Scientist: The target is a GAF and ANTAR domain-containing protein from Actinomycetota.

Target sequence: MTSRQDPARTPSDKRRSLESSEGPGLGREELLTRTFVDLADTLVDDYDVIDSLELLGHRCVDILGIEEAGVVLDDQRGQLEVLGSSSQRMRMVQLLELEVEEGPCLDSFRSGAPVRADELEATKQRWPRFGPSALEAGFRSVYALPMRLRGECIGALNLFANRPGALVRSDEVPAQALADVATIGILQRRFLHEHQVLTEQLQTALDTRIVIEQAKGMVAEQAKTEIDGAFELIRSYARDNNIALASVARKVVEGRLDAAALRRRRDGSAR

Starting minibinder sequence: MLIKELTVEIRKKPFTIKIYRLDDDGTYLLEVSGDGMKPFKEEFEIDDDLDEWQVVTKLFPVAISKIQEWLFQEKLKKKQ

In silico complex, binder last:
Amino acid sequence: MTSRQDPARTPSDKRRSLESSEGPGLGREELLTRTFVDLADTLVDDYDVIDSLELLGHRCVDILGIEEAGVVLDDQRGQLEVLGSSSQRMRMVQLLELEVEEGPCLDSFRSGAPVRADELEATKQRWPRFGPSALEAGFRSVYALPMRLRGECIGALNLFANRPGALVRSDEVPAQALADVATIGILQRRFLHEHQVLTEQLQTALDTRIVIEQAKGMVAEQAKTEIDGAFELIRSYARDNNIALASVARKVVEGRLDAAALRRRRDGSAR
Amino acid sequence: MLIKELTVEIRKKPFTIKIYRLDDDGTYLLEVSGDGMKPFKEEFEIDDDLDEWQVVTKLFPVAISKIQEWLFQEKLKKKQ
């Protein structure tokens, strides 16, 4: 099977591909593939996550032929945040959903399943507060896709359109795939961030050990004593003066404390 | 039958993604490879109501996940 472009020159699709901001010559399939790769590349650190999620929103508009898209994520502190919106109109509707604690995004996040409303006017019983406000904003259909992996749901990708039934069922496949790739990137970023912090903590501990070992050697030479005895001088001084061991060792290495200063203690206690 | 083959570049490294249709009953093989990567091969049962483009689209996130998992593990090895 060779890749085929689906050019916007078909009469039924006049308002599509030629006006795409991401690549006017790209077919829908190629734009989708490029978007998957772009998401995989850009969801690496915390600074880029908002830019990546706004890119996702704009690509959803272009690929899926809907009017607005946005992302809501769990901040891991018990709050949902609007992190990506294709427009101010979309952002305002997403914020309203969170304020009233009712709507398709919340239903999808809580259930871990897609939510589909082809006719917002028919959802008054389901969303009595959200529905009328979304209609007032000009939306007529809404779709929320869970952002989940391995049983963990971290948010939802929300798609809004100005006409009923705008997301045909066959396009739920690429929509969910976009949500899935974004989820993979966000979860990998969260795991990598936690790992980098741990690695830095280990490196700090190793650097501290190096300074302490240097100080022990210097004091042992200055005091003409064994390494264990030199360490006890450093440790006792730190304890007696309520100073971190590493700080005393650093002063020794820097030449600001010597063995004689460490020994000026009066009691010679065995600590 | 090979239904899709493409090379993608992720974090400046090339990876090859191949998708085969193994039968007419919705069985597909996803194959992902890259330099130094143990080739990933896995069969998937996909609803036979989907066309080939939808199948490729559904399997692509799995390929991306395996590529990113490999890249992460390589990063951990080099830090040890």
């Amino acid at each position: 099977m060779t890749s085929r472009q689906d050019p916007a020159r078909t009469p039924s699709d006049k308002r599509r591909s030629l006006e795409s901001s991401e690549g006017p010559g790209l077919g829908r399939e190629e734009l989708l593939t490029r978007t998957f790769v772009d998401l995989a590349d850009t969801l690496v650190d915390d600074y880029d996550v908002i830019d990546s999620l706004e890119l996702l929103g704009h690509r959803c508009v272009d690929i899926l032929g809907i009017e607005e898209a946005g992302v809501v994520l769990d901040d891991q502190r018990g709050q949902l945040e609007v992190l990506g919106s294709s427009s101010q109109r979309m952002r305002m509707v997403q914020l309203l959903e969170l304020e009233v604690e009712e709507g398709p995004c919340l239903d999808s996040f809580r259930s871990g399943a897609p939510v589909r409303a082809d006719e917002l006017e028919a959802t008054k019983q389901r969303w009595p507060r959200f529905g009328p406000s979304a209609l007032e904003a000009g939306f007529r259909s809404v779709y929320a896709l869970p952002m989940r992996l391995r049983g963990e749901c971290i948010g939802a990708l929300n798609l809004f359109a100005n006409r009923p039934g705008a997301l045909v069922r066959s396009d739920e496949v690429p929509a969910q795939a976009l949500a899935d790739v974004a989820t993979i990137g966000i979860l990998q970023r969260r795991f990598l961030h936690e790992h980098q912090v741990l690695t830095e903590q280990l490196q700090t501990a190793l650097d501290t050990r190096i300074v302490i070992e240097q100080a022990k050697g210097m004091v042992a030479e200055q005091a003409k004593t064994e390494i264990d005895g030199a360490f006890e001088l450093i440790r006792s001084y730190a304890r007696d003066n309520n100073i971190a061991l590493a700080s005393v060792a650093r002063k020794v290495v820097e030449g600001r404390l010597d063995a004689a200063a460490l020994r000026r203690r009066r009691d010679g206690s065995a600590r | 039958m090979l239904i899709k083959e493409l090379t993608v570049e992720i974090r400046k490294k090339p990876f090859t993604i191949k998708i085969y249709r193994l039968d007419d009953d919705g069985t597909y093989l996803l194959e992902v490879s890259g330099d130094g990567m143990k080739p990933f091969k896995e069969e998937f049962e996909i609803d036979d109501d989907l066309d080939e483009w939808q199948v490729v689209t559904k399997l692509f996130p799995v390929a991306i996940s395996k590529i990113q998992e490999w890249l992460f593990q390589e990063k951990l090895k080099k830090k040890q």

All structures and outcomes here come from a structural model, so they are plausible predictions that no measurement has confirmed.

The first variant makes the binder swaps W53Y and Q68I. W53 rests against the target's E29, L32 and P174, while Q68 touches and hydrogen-bonds with its A40 and Q188. What happens?

Colleague: The prediction is essentially unchanged, so the starting design remains the baseline. Y53 keeps only the target's E29. I68 loses the hydrogen bonds but adds contact with the target's V44 and I184, so gains and losses may cancel.

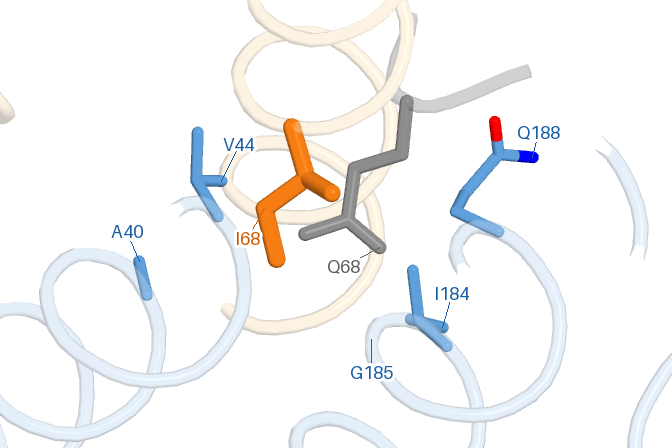
Q68I beside target A40, V44, I184 and Q188, with the old side chain gray, the new one orange and target residues blue. Only one of the repeated predictions is pictured each time, with dashes for its possible hydrogen bonds; some don't hold up in repeat predictions, and the text doesn't count them.

Scientist: What about Q68I alone, replacing that same hydrogen-bonding glutamine?

Colleague: It also comes out level and is not kept. I68 lies against the target's A40, V44, G185 and Q188, and nonpolar contact probably makes up for the missing hydrogen bonds. The comparison suggests W53Y makes little difference.

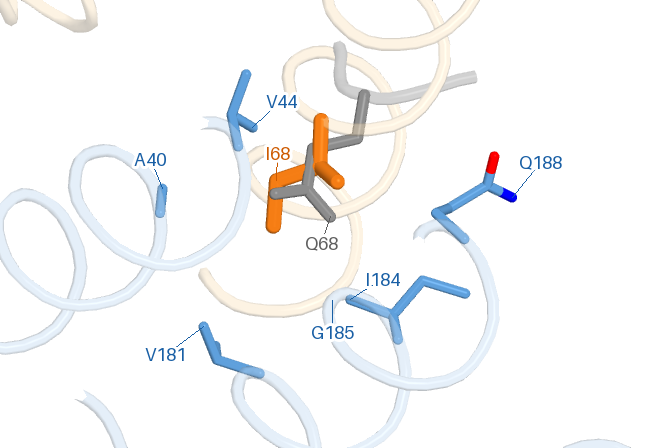
Q68I among target A40, V44, G185 and Q188.

Scientist: Next are K4S, Q54N and T57I. On the binder's first strand, K4 forms a salt bridge with the target's E29. On its helix, Q54 hydrogen-bonds to the backbone of target S170, and T57 meets target L32, V173 and P174.

Colleague: This variant is predicted to diminish binding. S4 has no lasting contact, N54 trades the hydrogen bond for contact with target V173, and I57 additionally reaches target F36. Lost polar bonds or crowding at position 57 could be responsible, but the swaps aren't separated.

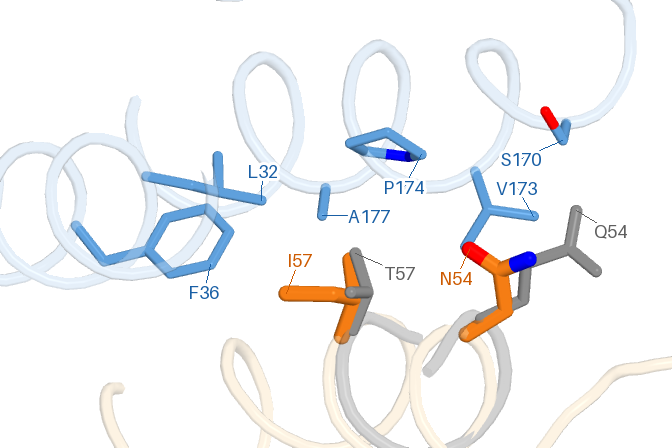
T57I and Q54N with target L32, F36, S170, V173 and P174.

Scientist: How does K4R fare, changing only the lysine paired with the target's E29?

Colleague: The calculation has no real preference, so K4 stays. R4 still forms the salt bridge, which suggests either positive side chain can serve this glutamate.

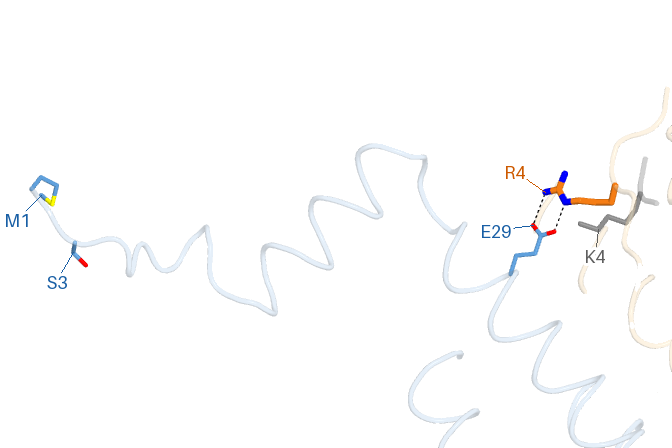
K4R near target E29.

Scientist: And I3V with L6I, on the same strand? I3 has no stable target contact, and L6 only grazes the target's T33.

Colleague: Predicted binding hardly moves, and neither is adopted. Neither new residue holds a contact with the target, so these mild changes probably lie too far toward the edge to matter.

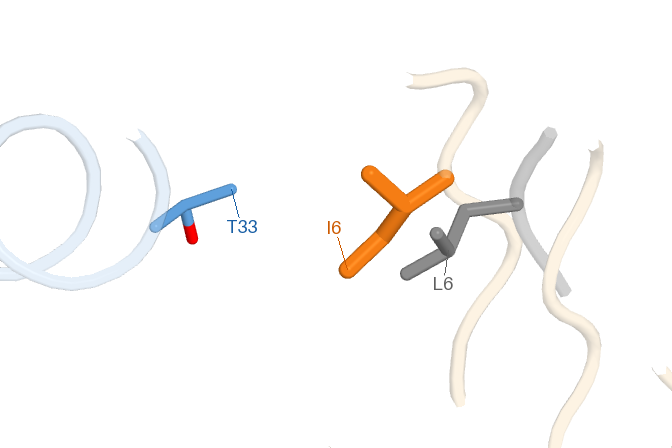
L6I near target T33.

Scientist: On the binder's helix, take E52D and F72R. E52 has no regular partner on the target, while F72 leans on the target's F191 and L192.

Colleague: That is a tie in the prediction, leaving the baseline alone. D52 stays out of contact, and R72 touches the same pair as the phenylalanine. Arginine's long hydrocarbon stem may stand in for the ring.

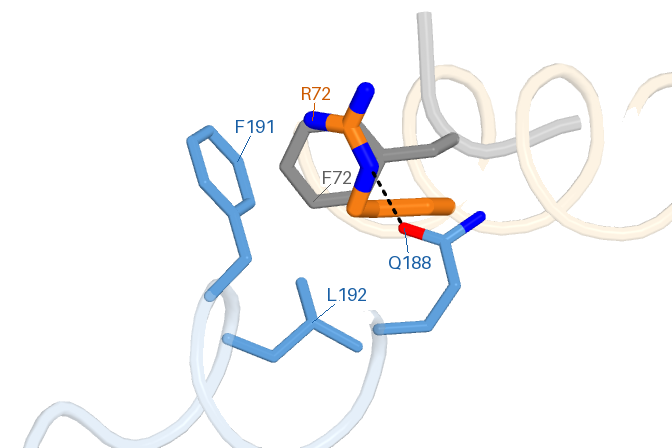
F72R with target Q188, F191 and L192.

Scientist: What about K4I with F60Y? K4 has its bridge to target E29, and F60 sits against target T33 and F36.

Colleague: The pair is disfavored by the calculation. I4 has no dependable contact, Y60 keeps both neighbors, and the binder shifts on the target. Losing the charge pair is a plausible cause, though tyrosine's added hydroxyl could also contribute.

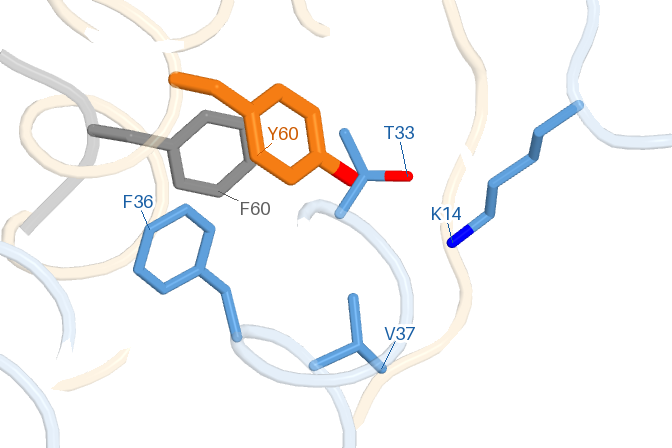
F60Y beside target T33, F36 and V37.

Scientist: Now W53F, T57I and Q68W together. W53 and T57 share the target's L32 and P174, and Q68 bonds with its A40 and Q188.

Colleague: They come out behind in the prediction. F53 touches only target E29, I57 again adds target F36, and W68 lies on target V44 and Q188 without hydrogen bonds. T57I has now appeared in two disfavored variants, hinting that bulk there is unwelcome, but the large tryptophan may also fit poorly.

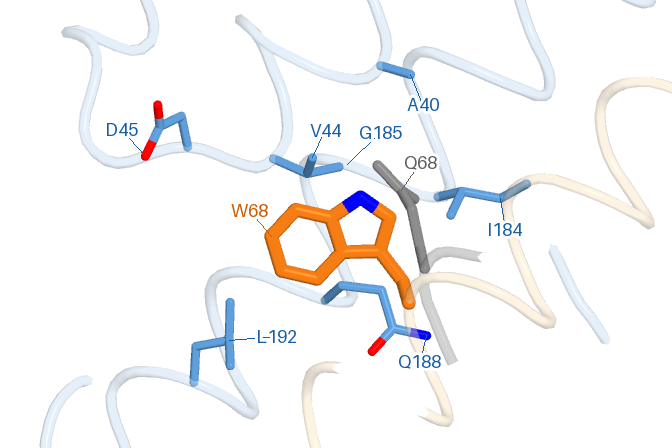
Q68W among target A40, V44, I184 and Q188.

Scientist: What does P61G do? The proline sits within the binder's helix, against the target's A177, D180 and V181.

Colleague: It is predicted to boost binding and becomes the baseline. G61 only brushes target F36 and V181, but the binder's I10, L50 and W53 gain contacts with target A40, V173 and R28, respectively. Proline lacks the backbone hydrogen that helices use for bonding, so replacing it may relax the helix. Removing its ring may also let the surfaces settle together.

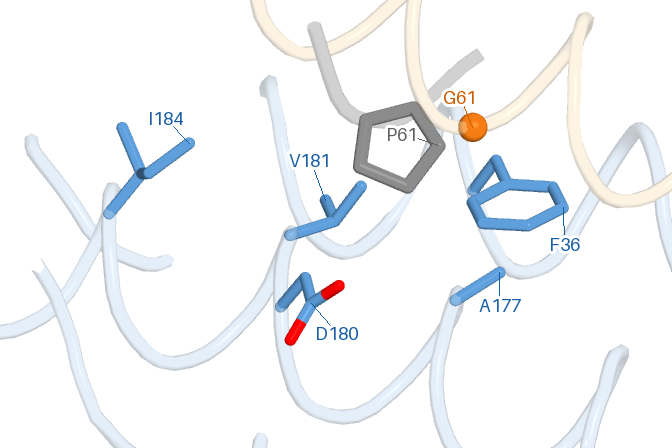
P61G facing target F36, A177, D180 and V181.

Scientist: On that baseline, consider K4I, Q68L and F72Y. K4 is the partner of target E29. Q68 now touches target A40 and I184 and hydrogen-bonds with V181 and Q188, while F72 meets target Q188, F191 and L192.

Colleague: This variant comes out far behind in the prediction. The model cannot place the binder reliably, so there are no new contacts to interpret. Every variant so far that removes the charge at position 4 is disfavored, though always alongside other swaps.

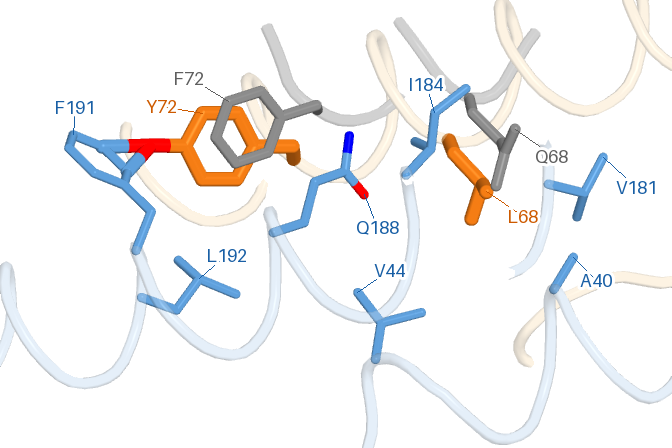
Q68L and F72Y with target A40, V44, Q188, F191 and L192.

Scientist: How about W53F with Q68I? In this baseline W53 touches target R28, L32 and P174, and Q68 has those bonds to target V181 and Q188.

Colleague: The calculation favors the pair, and both are carried forward. The binder shifts, with F53 on target E29 and I68 on the nonpolar target residues A40, V44 and I184. The binder's R11 also gains a salt bridge to target D45. Q68I alone was neutral earlier, so the benefit may depend on F53, on G61 or on both.

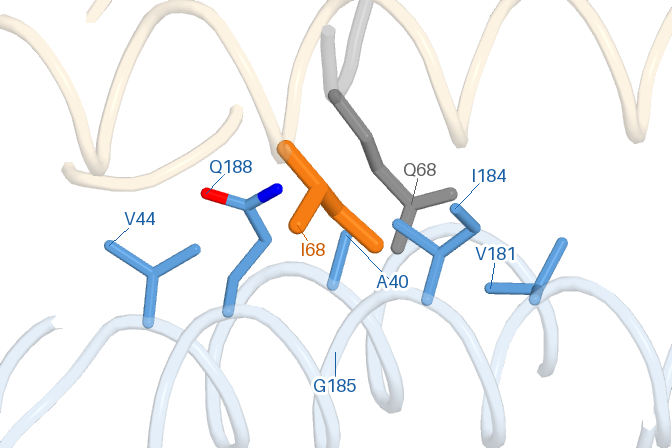
Q68I with target A40, V44, V181 and I184.

Scientist: Next come I10L and F72N. I10 contacts target A40 and D41, and F72 now sits among target L43, V44, Q188, R189 and L192.

Colleague: They are predicted to diminish binding sharply. L10 touches target V37 and A40, while N72 retains only target Q188. A short polar side chain probably cannot fill the space the ring occupied between the target's helices, although I10L may share the blame.

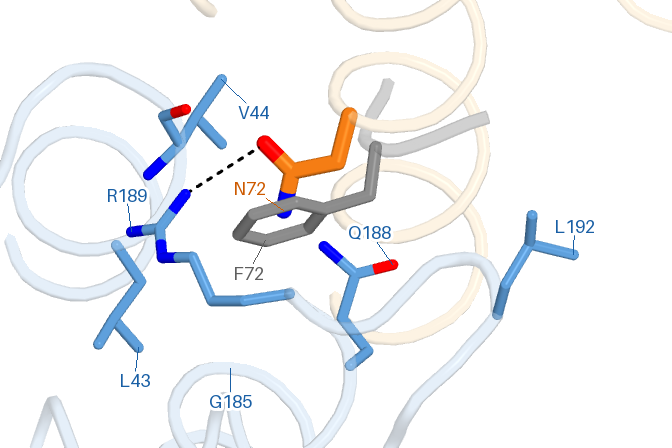
F72N among target L43, V44, Q188, R189 and L192.

Scientist: What of two charge reversals, E9K and E69R? E9 skims the target's V37, and E69 rests on its Q188.

Colleague: They make no appreciable difference to the prediction, so the baseline holds. K9 still skims V37, and R69 lies against target I184. Neither position forms a salt bridge with the target before or after, which may explain the tolerance.

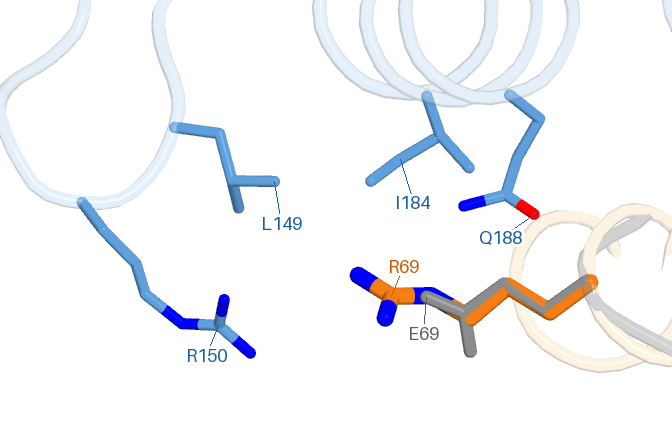
E69R near target R150, I184 and Q188.

Scientist: And R11Q? This binder loop arginine forms salt bridges with target D41 and D45, touches V44, and hydrogen-bonds to D41 through its own backbone.

Colleague: It comes out even in the calculation, and R11 stays. Q11 keeps the backbone bond and the contact with target V44, and adds hydrogen bonds to target D41. These may compensate, or the salt bridges may contribute little.

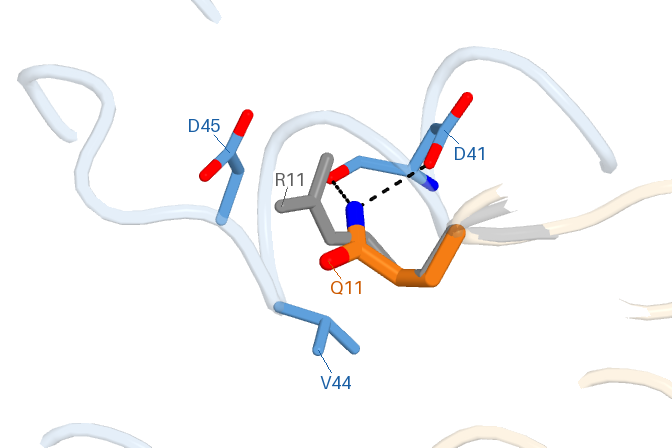
R11Q beside target D41, V44 and D45.

Scientist: Consider L6Q, L50W and T57A. L6 and the loop residue L50 only lightly contact target T33 and V173, respectively. T57 presses on target L32, F36 and P174.

Colleague: This variant comes out ahead in the prediction, and all three swaps join the baseline. Q6 remains marginal, W50 settles on target V173, and A57 keeps only target P174. The binder's F53 now reaches P174 too, and its V56 meets target E29. A larger ring at 50 and a smaller residue at 57 may fit this nonpolar patch better, but no swap can be credited alone.

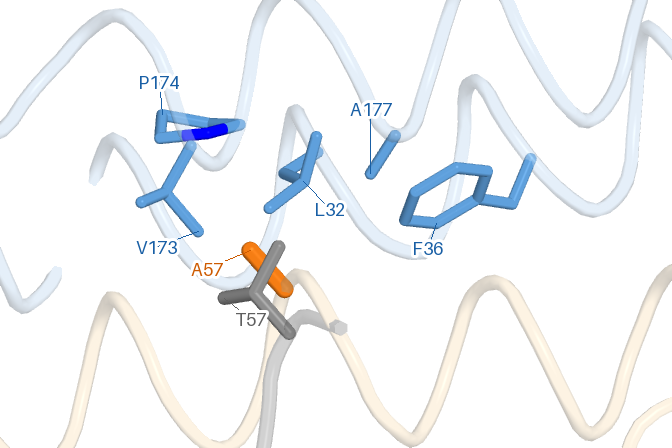
T57A with target L32, F36, V173 and P174.

Scientist: What happens with R11P? The arginine still has its backbone bond to target D41 and its bridges to D41 and D45.

Colleague: Predicted binding is about the same, and the swap is not kept. P11 merely touches target D45, with all those bonds gone. The contacts don't readily explain that, but together with R11Q it suggests the arginine is dispensable.

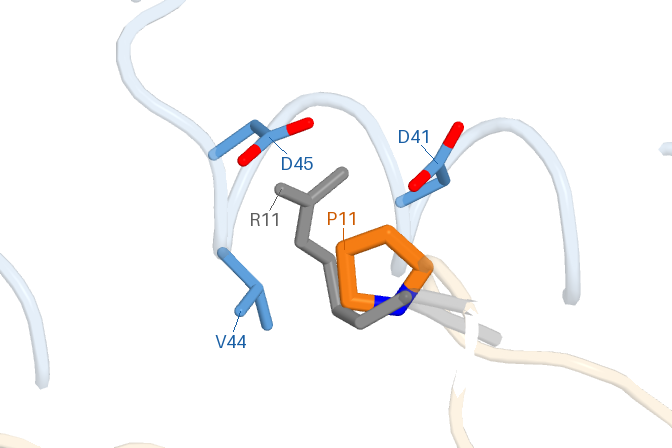
R11P near target D41, V44 and D45.

Scientist: And K79R, where the lysine near the end of the binder's helix lies against target L192?

Colleague: The calculation rates it alike, so K79 remains. R79 touches the same leucine, probably because both side chains offer a similar hydrocarbon stem.

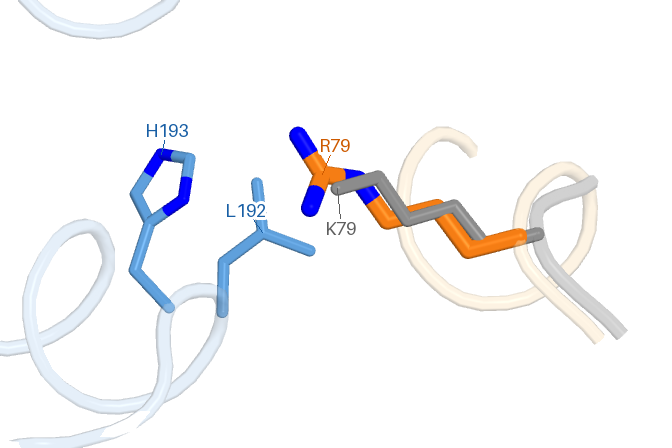
K79R beside target L192 and H193.

Scientist: Which design is best overall?

Colleague: The one carrying L6Q, L50W, W53F, T57A, P61G and Q68I. It comes out far ahead of the start in the prediction, and its interface is modelled with confidence.

Final sequence: MLIKEQTVEIRKKPFTIKIYRLDDDGTYLLEVSGDGMKPFKEEFEIDDDWDEFQVVAKLFGVAISKIIEWLFQEKLKKKQ

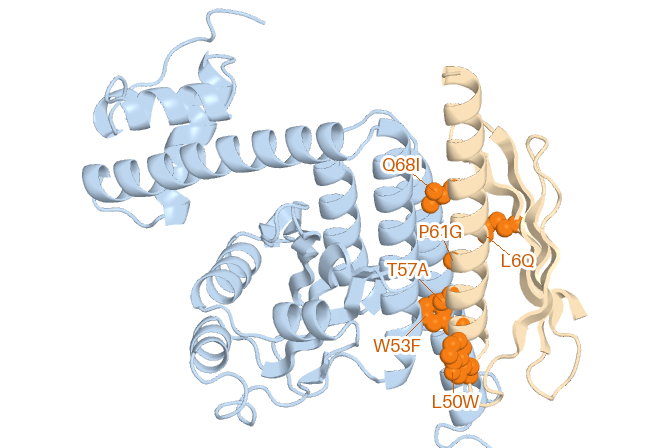
The final complex, with the target pale blue, the binder pale orange and side chains that differ from the start as orange spheres.

Scientist: So what does this target want from a binder?

Colleague: The predictions favor a largely nonpolar helix face laid along the target's helices. At one end, the binder's aromatic W50 and F53 cover target V173, L32 and P174, while Q54 bonds to the backbone of target S170. In the middle, small residues at 57 and 61 accompany the larger F60 and I64, which meet target F36. Farther along, the binder's I68 covers target A40 and V44, and F72 fills the space by target L43 and L192. From the strand, a lysine or arginine at 4 pairs with target E29. Binder positions 9, 11 and 69 appear tolerant.

The predictions argue against proline at 61, where glycine gives the only gain traced to a single swap. Less certainly, since the evidence comes from combined swaps, they disfavor an uncharged residue at 4, isoleucine at 57 and a short polar side chain at 72.